Mutating a minibinder against thioredoxin

The target is thioredoxin: MLLKTQSMPIEIVKIHSAEEFKQLKSDYSEKILIIDFWAVWCSPCMMFAPVFEKLQKELYKEFIFVKVNVDEVGAIAQEYRITGIPTTLFIKNDKVIHKVVGAVNEDHLRRVLEKLRSFT

The starting binder is: MSLVEKLVEKAKEILEEDVEYYDGVKAEVIGGDVYVYGYVRAYEDDEEYKFIWIFHFYKVGDKWKYRVAVMQQ

A model of the two together, with the target as the first chain:
């Protein structure tokens, strides 16, 4: 097994199992994970995706951007009690530090991230 | 209580009692499915945001299931 504890992912991390998610949280426990919960049938999720992608391209050195398809890995969505999508969870040290429900615009998400930068 | 009314009440339970609506809750029936729209206010740092919560209720066999999408107005 390759050890991946220091380098930041360059691309969005796509989670395909609960075990992958557990490993990601362990590997990057000190970083803020930004998790987009989405599904193929969700039109607002499709509208949100470009916002999420834009921010990932700008901020990947600072944050870990993650996507979880709720139909593929429903157990993760159930664990975090995701009731509507898209939902963006923010996790650090295996704790949810913030939650944004809905396809929000870029300015909204940037304000959240600025607030969370002070979280240490 | 009608089926639609029961599903509207289900949607309100999912949204919880503390939610503030800016234009109520509306429903429509399309092809045997029921769509419930919750027009919801939320606040982030005293900034008001308006969302539409879209509940899509559908049958699989004899059971009702649902899925929920949320968009900013």
């Amino acid at each position: 097994m390759l050890l991946k504890t220091q380098s930041m992912p360059i691309e969005i991390v796509k989670i395909h199992s609960a075990e992958e998610f557990k490993q990601l949280k362990s590997d990057y426990s000190e970083k803020i994970l930004i998790i987009d919960f989405w599904a193929v049938w969700c039109s607002p999720c499709m509208m949100f995706a470009p916002v999420f992608e834009k921010l990932q391209k700008e901020l990947y050195k600072e944050f870990i951007f993650v996507k979880v398809n709720v139909d593929e890995v429903g157990a993760i969505a159930q664990e975090y009690r995701i009731t509507g999508i898209p939902t963006t969870l923010f996790i650090k040290n295996d704790k949810v530090i913030h939650k944004v429900v809905g396809a929000v615009n870029e300015d909204h998400l940037r304000r959240v991230l600025e607030k969370l930068r002070s979280f240490t | 209580m009608s089926l639609v009314e029961k599903l509207v009440e289900k949607a309100k339970e999912i949204l919880e009692e503390d939610v503030e609506y800016y234009d109520g809750v509306k429903a429509e029936v399309i092809g045997g499915d029921v769509y419930v729209y919750g027009y919801v206010r939320a606040y982030e740092d005293d900034e008001e945001y308006k969302f539409i919560w879209i509940f899509h209720f559908y049958k699989v066999g004899d059971k009702w299931k649902y899925r929920v999408a949320v968009m900013q107005q």

All structures and changes in binding described here come from a computational model that predicts and scores interfaces, not from measurement.

The first variant is V70N. Binder Val70, on strand 4, rests against target Gly84, Val101 and Gly102 and forms backbone hydrogen bonds with Ile85 and Ala103. Computed binding goes down sharply. Asn70 keeps the backbone bonds but loses Gly84, while binder Met71 gains target Met47. A polar amide probably suits this largely nonpolar spot poorly. The starting design remains the template, the best design so far, on which each new variant is built and judged.

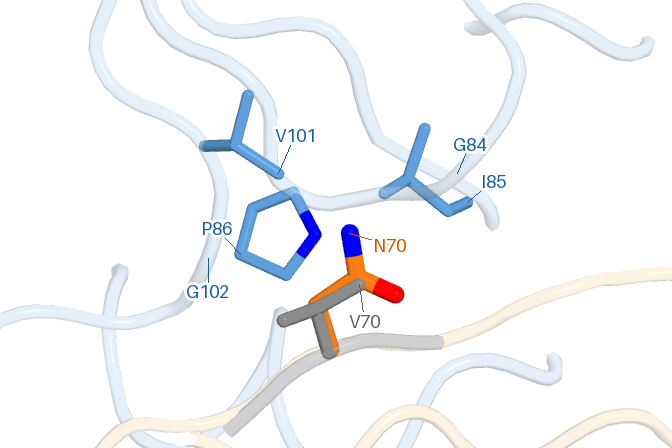
V70N is shown near target Gly84, Ile85, Val101 and Gly102, with the old side chain gray, the new one orange and target residues blue. Throughout, dashed lines are the polar contacts of just the one model drawn; the discussion ignores those that don't recur across predictions.

M71I changes the next binder residue, which lies against target Pro44. The variant ranks about the same and is not kept. Ile71 touches both Pro44 and Met47, so this surface seems to accept a branched hydrophobic side chain without clear benefit.

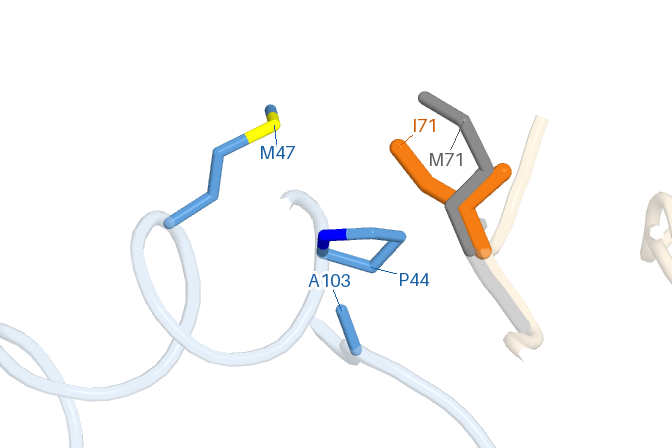
M71I is shown with target Pro44, Met47 and Ala103.

W53I+V70N repeats the Val70 mutation and also replaces binder Trp53, which reaches target Val101 from strand 3. It ranks far lower, and the model finds no reliable placement for the binder. V70N was already very costly alone, so the effect of losing the tryptophan is unknown.

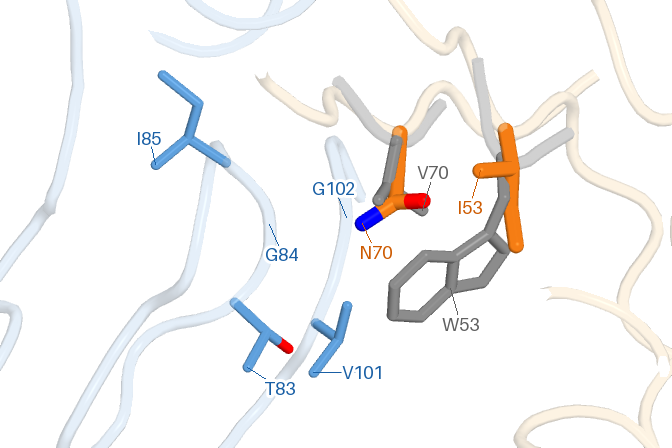
W53I+V70N is shown with target Gly84, Ile85, Val101 and Gly102.

E44G+Y49L alters binder Glu44 on strand 2, which hydrogen bonds to target His98 and forms a salt bridge with Lys115, and binder Tyr49 on strand 3, which leans on target His108 and hydrogen bonds to Arg111. The pair underperforms in silico. Gly44 makes no lasting contact and Leu49 keeps only His108, although binder Met71 picks up target Met47. The lost polar links are a plausible cause, but the two mutations cannot be separated.

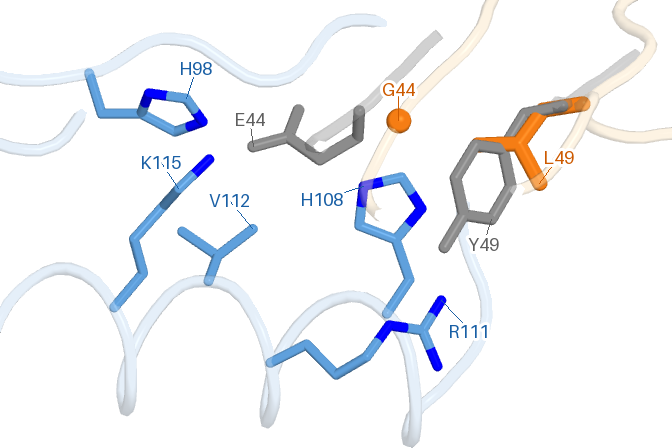
E44G+Y49L is shown with target His98, His108, Arg111 and Lys115.

E44K reverses the charge of the binder residue facing target His98 and Lys115. This is expected to be a much weaker binder. Lys44 loses both partners and only grazes His108. A positive side chain is probably unwelcome near the target helix bearing Arg111 and Lys115.

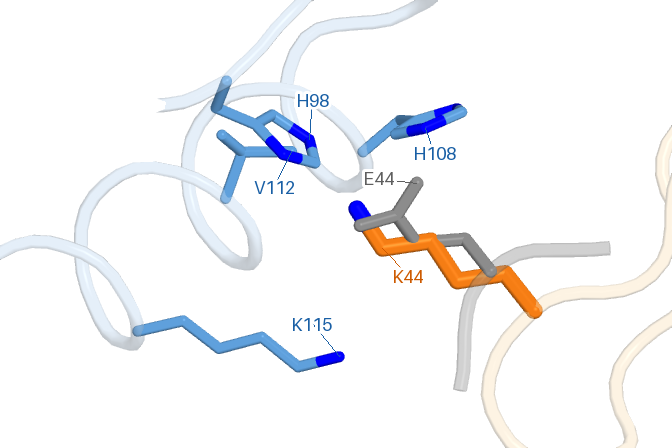
E44K is shown with target His98, His108, Val112 and Lys115.

V68F+M71Y puts two aromatic rings on strand 4. Binder Val68 sits on target Gly84 and pairs its backbone with Ile85, while binder Met71 meets target Pro44. The variant ranks far worse. Phe68 touches Thr83 and Gly84 but loses the backbone bond, Tyr71 stays on Pro44, and binder Glu44 loses its bond to target His98. The added bulk may keep the strand from seating closely.

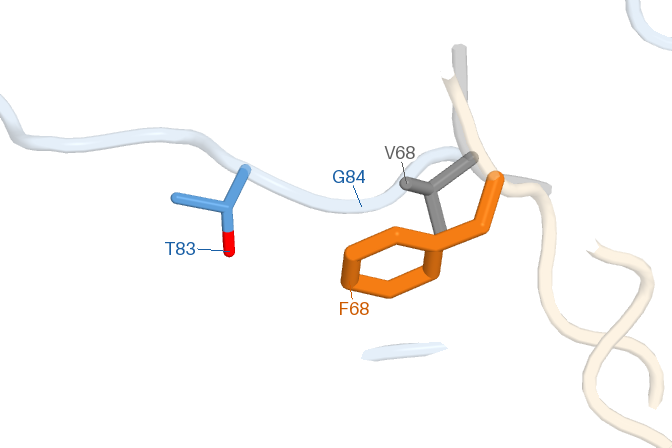
V68F is shown with target Thr83 and Gly84.

A69V+V70L enlarges binder Ala69, which touches target Pro44, and binder Val70, which lies on target Gly84, Val101 and Gly102. Computed binding goes down steeply, and no trustworthy complex emerges. There may be little spare room where the backbones pair, though there are no contacts to confirm it.

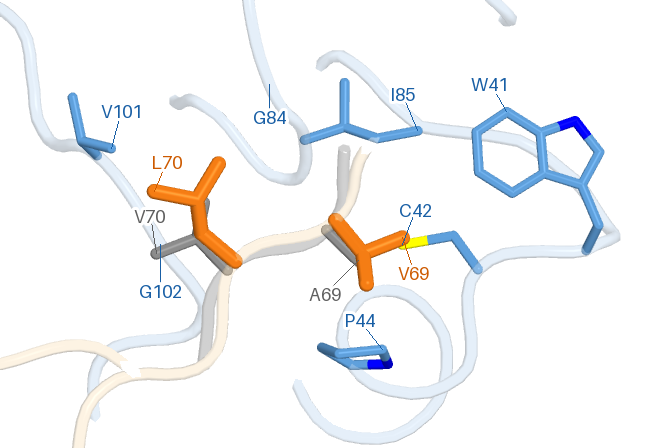
A69V+V70L is shown with target Trp41, Pro44, Gly84, Ile85 and Val101.

Q72E changes binder Gln72, which pairs its backbone with target Ala103, touches Val104 and hydrogen bonds to the backbone of Asn105. The variant ranks better and becomes the template. Glu72 keeps those contacts and adds a hydrogen bond to target His108. Elsewhere, binder Met71 gains target Met47, and binder Glu44 loses its salt bridge to target Lys115. The gain likely comes from a carboxylate that fits the same space as the amide while accepting a strong hydrogen bond from histidine.

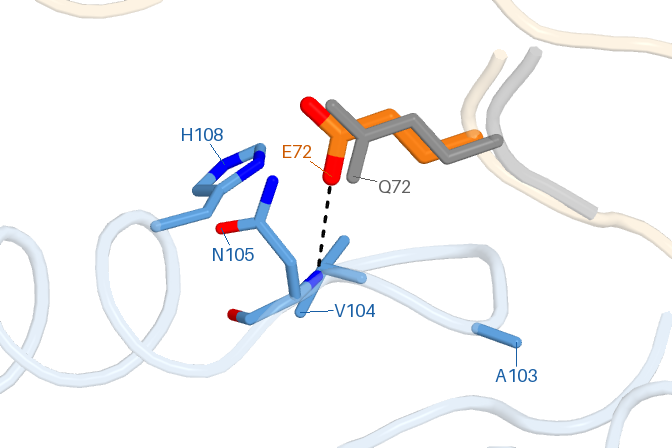
Q72E is shown with target Ala103, Val104, Asn105 and His108.

R67K+A69Y alters binder Arg67, which lies against target Trp41, and binder Ala69, beside target Pro44. It ranks far below the new template. Lys67 still meets Trp41, Tyr69 spreads over Trp41, Cys42 and Pro44, and binder Glu44 regains target Lys115. These contacts do not explain the drop, though the tyrosine may crowd the site or lysine may cover the indole less well than arginine.

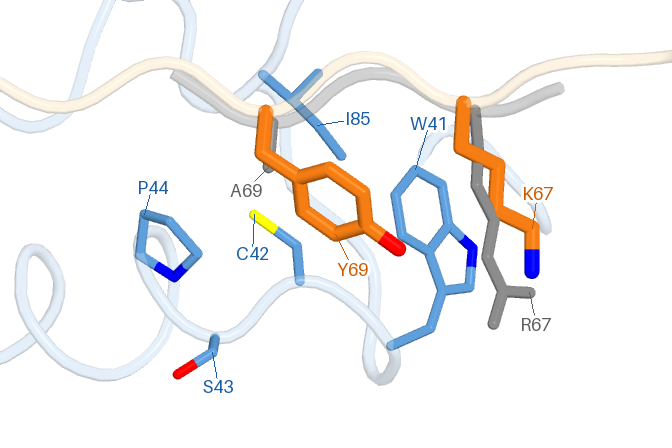
R67K+A69Y is shown with target Trp41, Cys42, Ser43 and Pro44.

H56Q replaces binder His56, a strand 3 residue with no consistent target contact. Computed binding is essentially unchanged, and the template stays. Gln56 does not engage the target either, which probably accounts for the result.

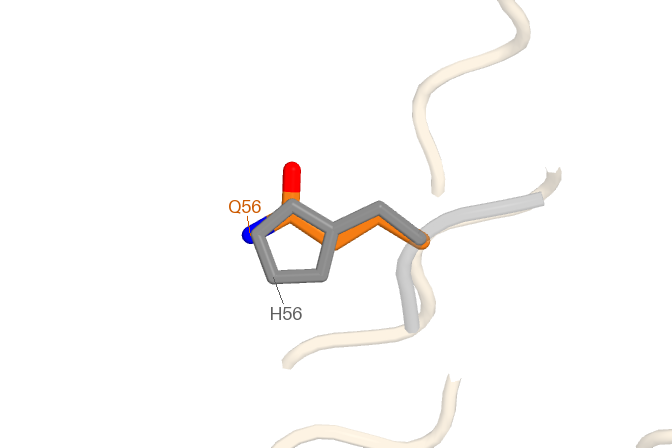
H56Q is shown with no target residue near enough to draw.

R67F swaps the binder arginine on target Trp41 for an aromatic ring. The variant underperforms badly in silico, and its bound position cannot be predicted with confidence. A flat hydrophobic group is apparently not enough here, and arginine's reach or charge may matter.

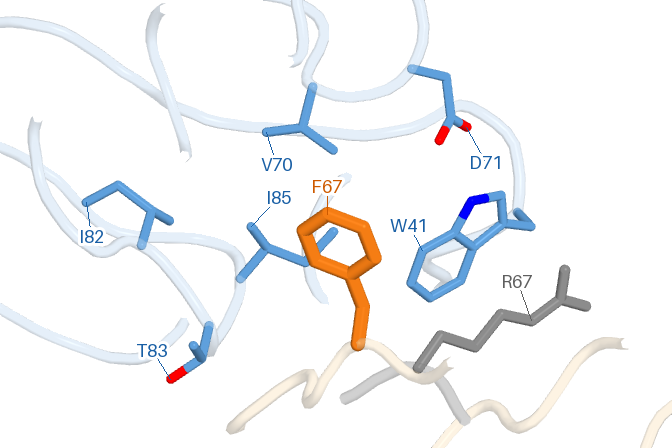
R67F is shown with target Trp41, Asp71, Thr83 and Ile85.

Y49W+M71A changes binder Tyr49, which contacts target His108 and Arg111, and binder Met71, now on target Pro44 and Met47. The pair ranks lower. Trp49 keeps His108 but loses the hydrogen bond to Arg111, and Ala71 reaches only Pro44. Either loss could be responsible, and new salt bridges from binder Glu44 and Glu47 to target Lys115 and Arg111, respectively, do not appear to compensate.

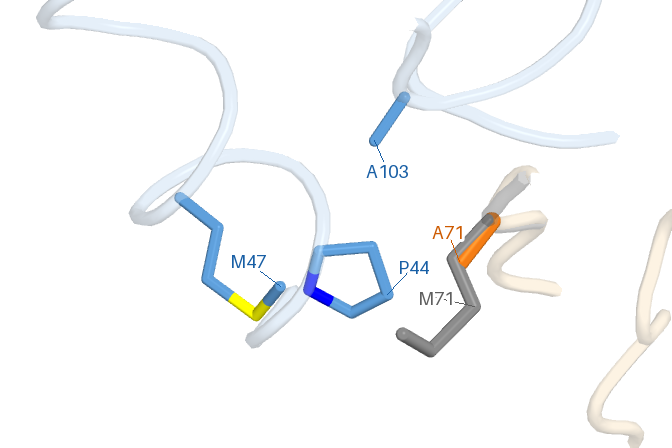
M71A is shown with target Pro44, Met47 and Ala103.

R67K+E72H mutates binder Arg67, on target Trp41, and binder Glu72, which engages target Ala103, Val104, Asn105 and His108. A far weaker binder is predicted. Lys67 keeps Trp41, but His72 only brushes Ala103 and Val104. Binder Val70 loses its backbone bond to target Ala103, and binder Met71 leaves target Met47. This end of the strand seems to loosen, even as binder Glu44 and Glu47 gain contacts with the target helix.

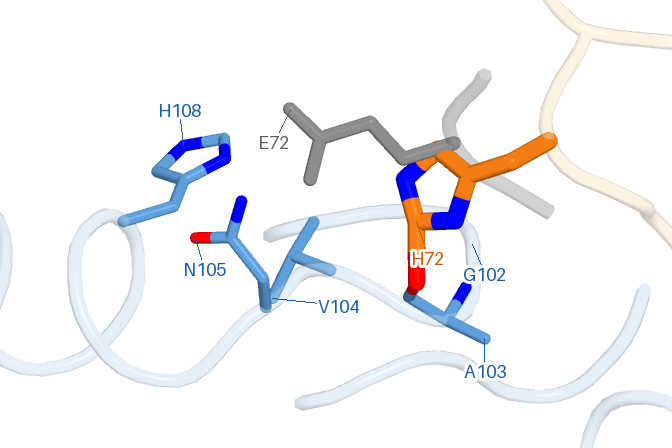
E72H is shown with target Ala103, Val104, Asn105 and His108.

F51Y+E72L changes binder Phe51, which touches target Val104 from strand 3, along with Glu72 and its links to target Ala103 through Asn105 and His108. Computed binding goes down. Tyr51 moves onto Gly102, and Leu72 scarcely reaches Ala103. Binder Val70 and Met71 again lose Ala103 and Met47, and binder Glu44 now rests on target His108 without the hydrogen bond it makes there in the template. Binder Glu17 and Asp18 gain links to target Arg81 and Thr83. The repeated loosening suggests that Glu72 helps hold the strand in place, though neither variant changes it alone.

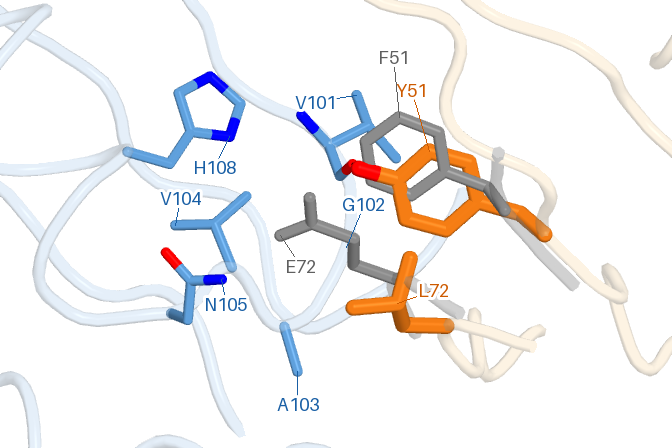
F51Y+E72L is shown with target Gly102, Ala103, Val104 and His108.

E47I+F51K alters two binder residues on strand 3: Glu47, which has no stable target contact, and Phe51, on target Val104. The variant outperforms the template in silico and replaces it. Ile47 lies against target Arg111, and Lys51 hydrogen bonds to the backbone of target Val101. Binder Glu72 adds packing against His108 but loses its bond to Asn105. Isoleucine may suit the arginine's aliphatic stem, and lysine may satisfy an exposed carbonyl, but neither can be credited separately.

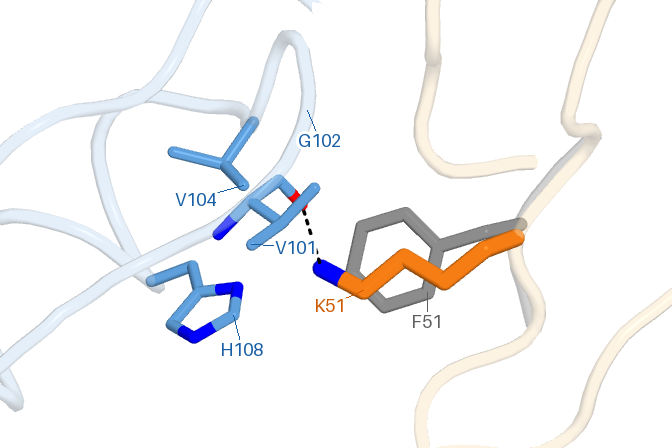
F51K is shown with target Val101, Gly102, Val104 and His108.

E44K is applied to this template, where binder Glu44 touches and hydrogen bonds to target His108. It ranks far worse. Lys44 makes those contacts with target His98 instead, and binder Ile47 comes away from target Arg111. As before, the positively charged target helix probably repels lysine at this position.

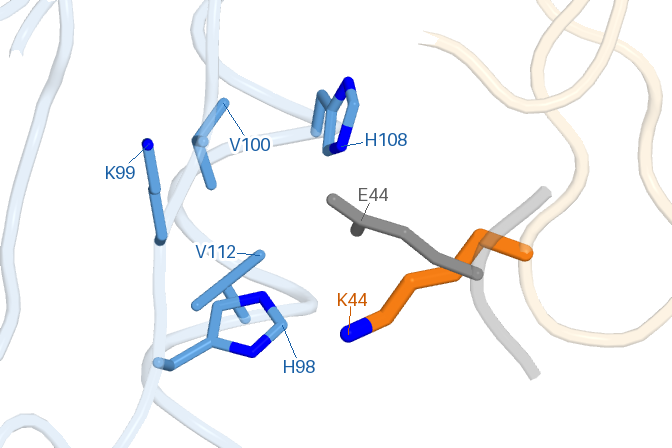
E44K is shown with target His98, Lys99, Val100 and His108.

D18N+M71I changes binder Asp18, a helix 1 residue without a persistent target contact, and binder Met71, on target Pro44 and Met47. Computed binding goes up, and both mutations join the template. Asn18 sits against target Thr83 and hydrogen bonds to it, while Ile71 keeps both of methionine's partners. Since M71I alone made little difference, the new Thr83 contact is the likelier cause, although that test used an earlier template.

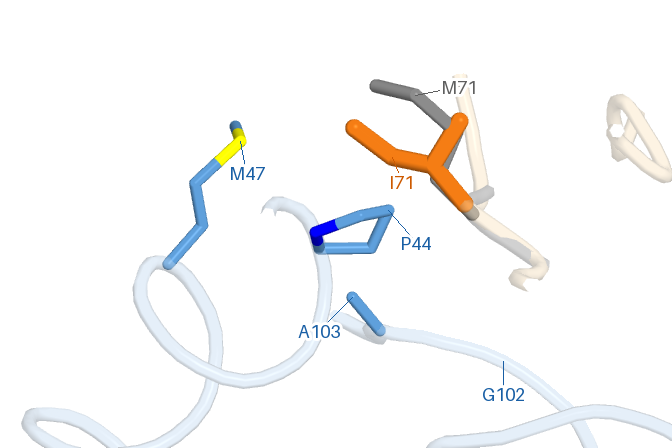
M71I is shown with target Pro44, Met47, Gly102 and Ala103.

D45E+R67A lengthens binder Asp45, a loop residue that forms a salt bridge with target Lys115, and shortens binder Arg67, on target Trp41. The variant ranks much lower, with no dependable binding geometry. Uncovering Trp41 would fit the other results at position 67, but D45E may contribute too.

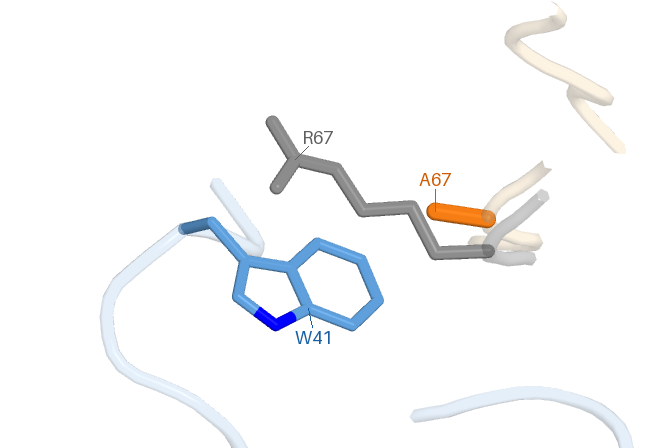
R67A is shown with target Trp41.

K50H replaces binder Lys50, which lies on strand 3 and makes no regular contact with the target. The ranking holds about level, and the mutation is not kept. His50 also stays out of the interface, probably because it points toward the other face of the sheet.

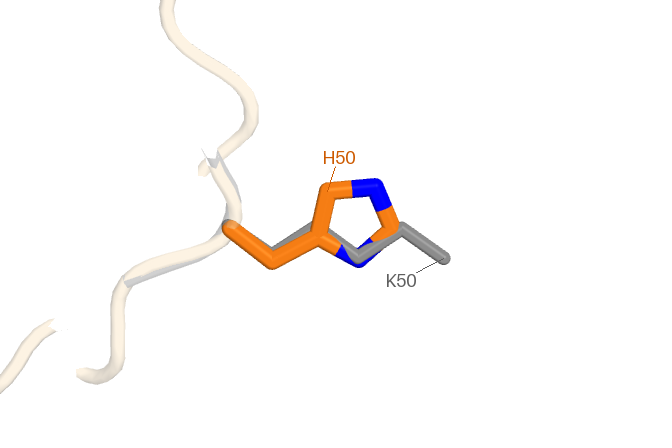
K50H is shown with no target residue within drawing range.

The best design carries D18N+E47I+F51K+M71I+Q72E. It ranks far higher than the start, and its interface is predicted with confidence. Its sequence is: MSLVEKLVEKAKEILEENVEYYDGVKAEVIGGDVYVYGYVRAYEDDIEYKKIWIFHFYKVGDKWKYRVAVIEQ

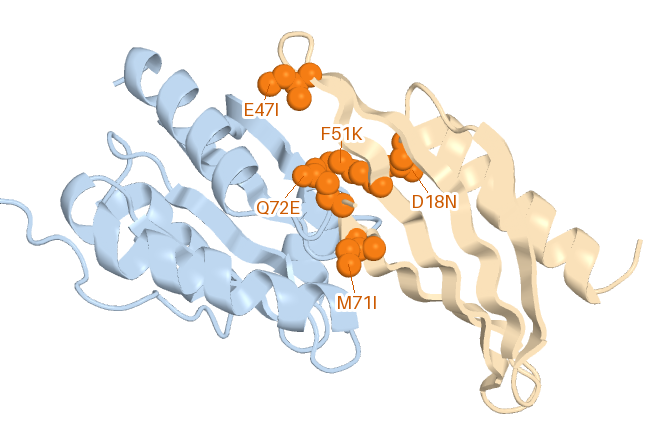
The whole final complex is shown with the target pale blue, the binder pale orange and the side chains that differ from the start as orange spheres.

Against thioredoxin, the predictions favor a binder strand that pairs its backbone with target Ile85 and Ala103 through positions 68, 70 and 72. Compact, nonpolar Val68, Ala69 and Val70 suit its center. At one end, binder Arg67 covers target Trp41. At the other, isoleucine or methionine at binder position 71 covers target Pro44 and Met47, and binder Glu72 hydrogen bonds to target His108.

Around that strand, the predictions favor acidic binder residues at 44 and 45, facing target His108 and Lys115, and a tyrosine at 49 that can reach both His108 and Arg111. Binder Trp53 supplies a broad ring against target Val101, though it is never tested alone. Also favored, each as part of a paired mutation, are a hydrophobic Ile47 on target Arg111, a hydrogen bond from Lys51 to the backbone of target Val101, and a neutral polar Asn18 at target Thr83. The changes to avoid, by these predictions, are a polar side chain such as asparagine at binder position 70, added bulk across 68 to 70, a positive charge at 44, replacement of Arg67, and histidine or leucine at 72.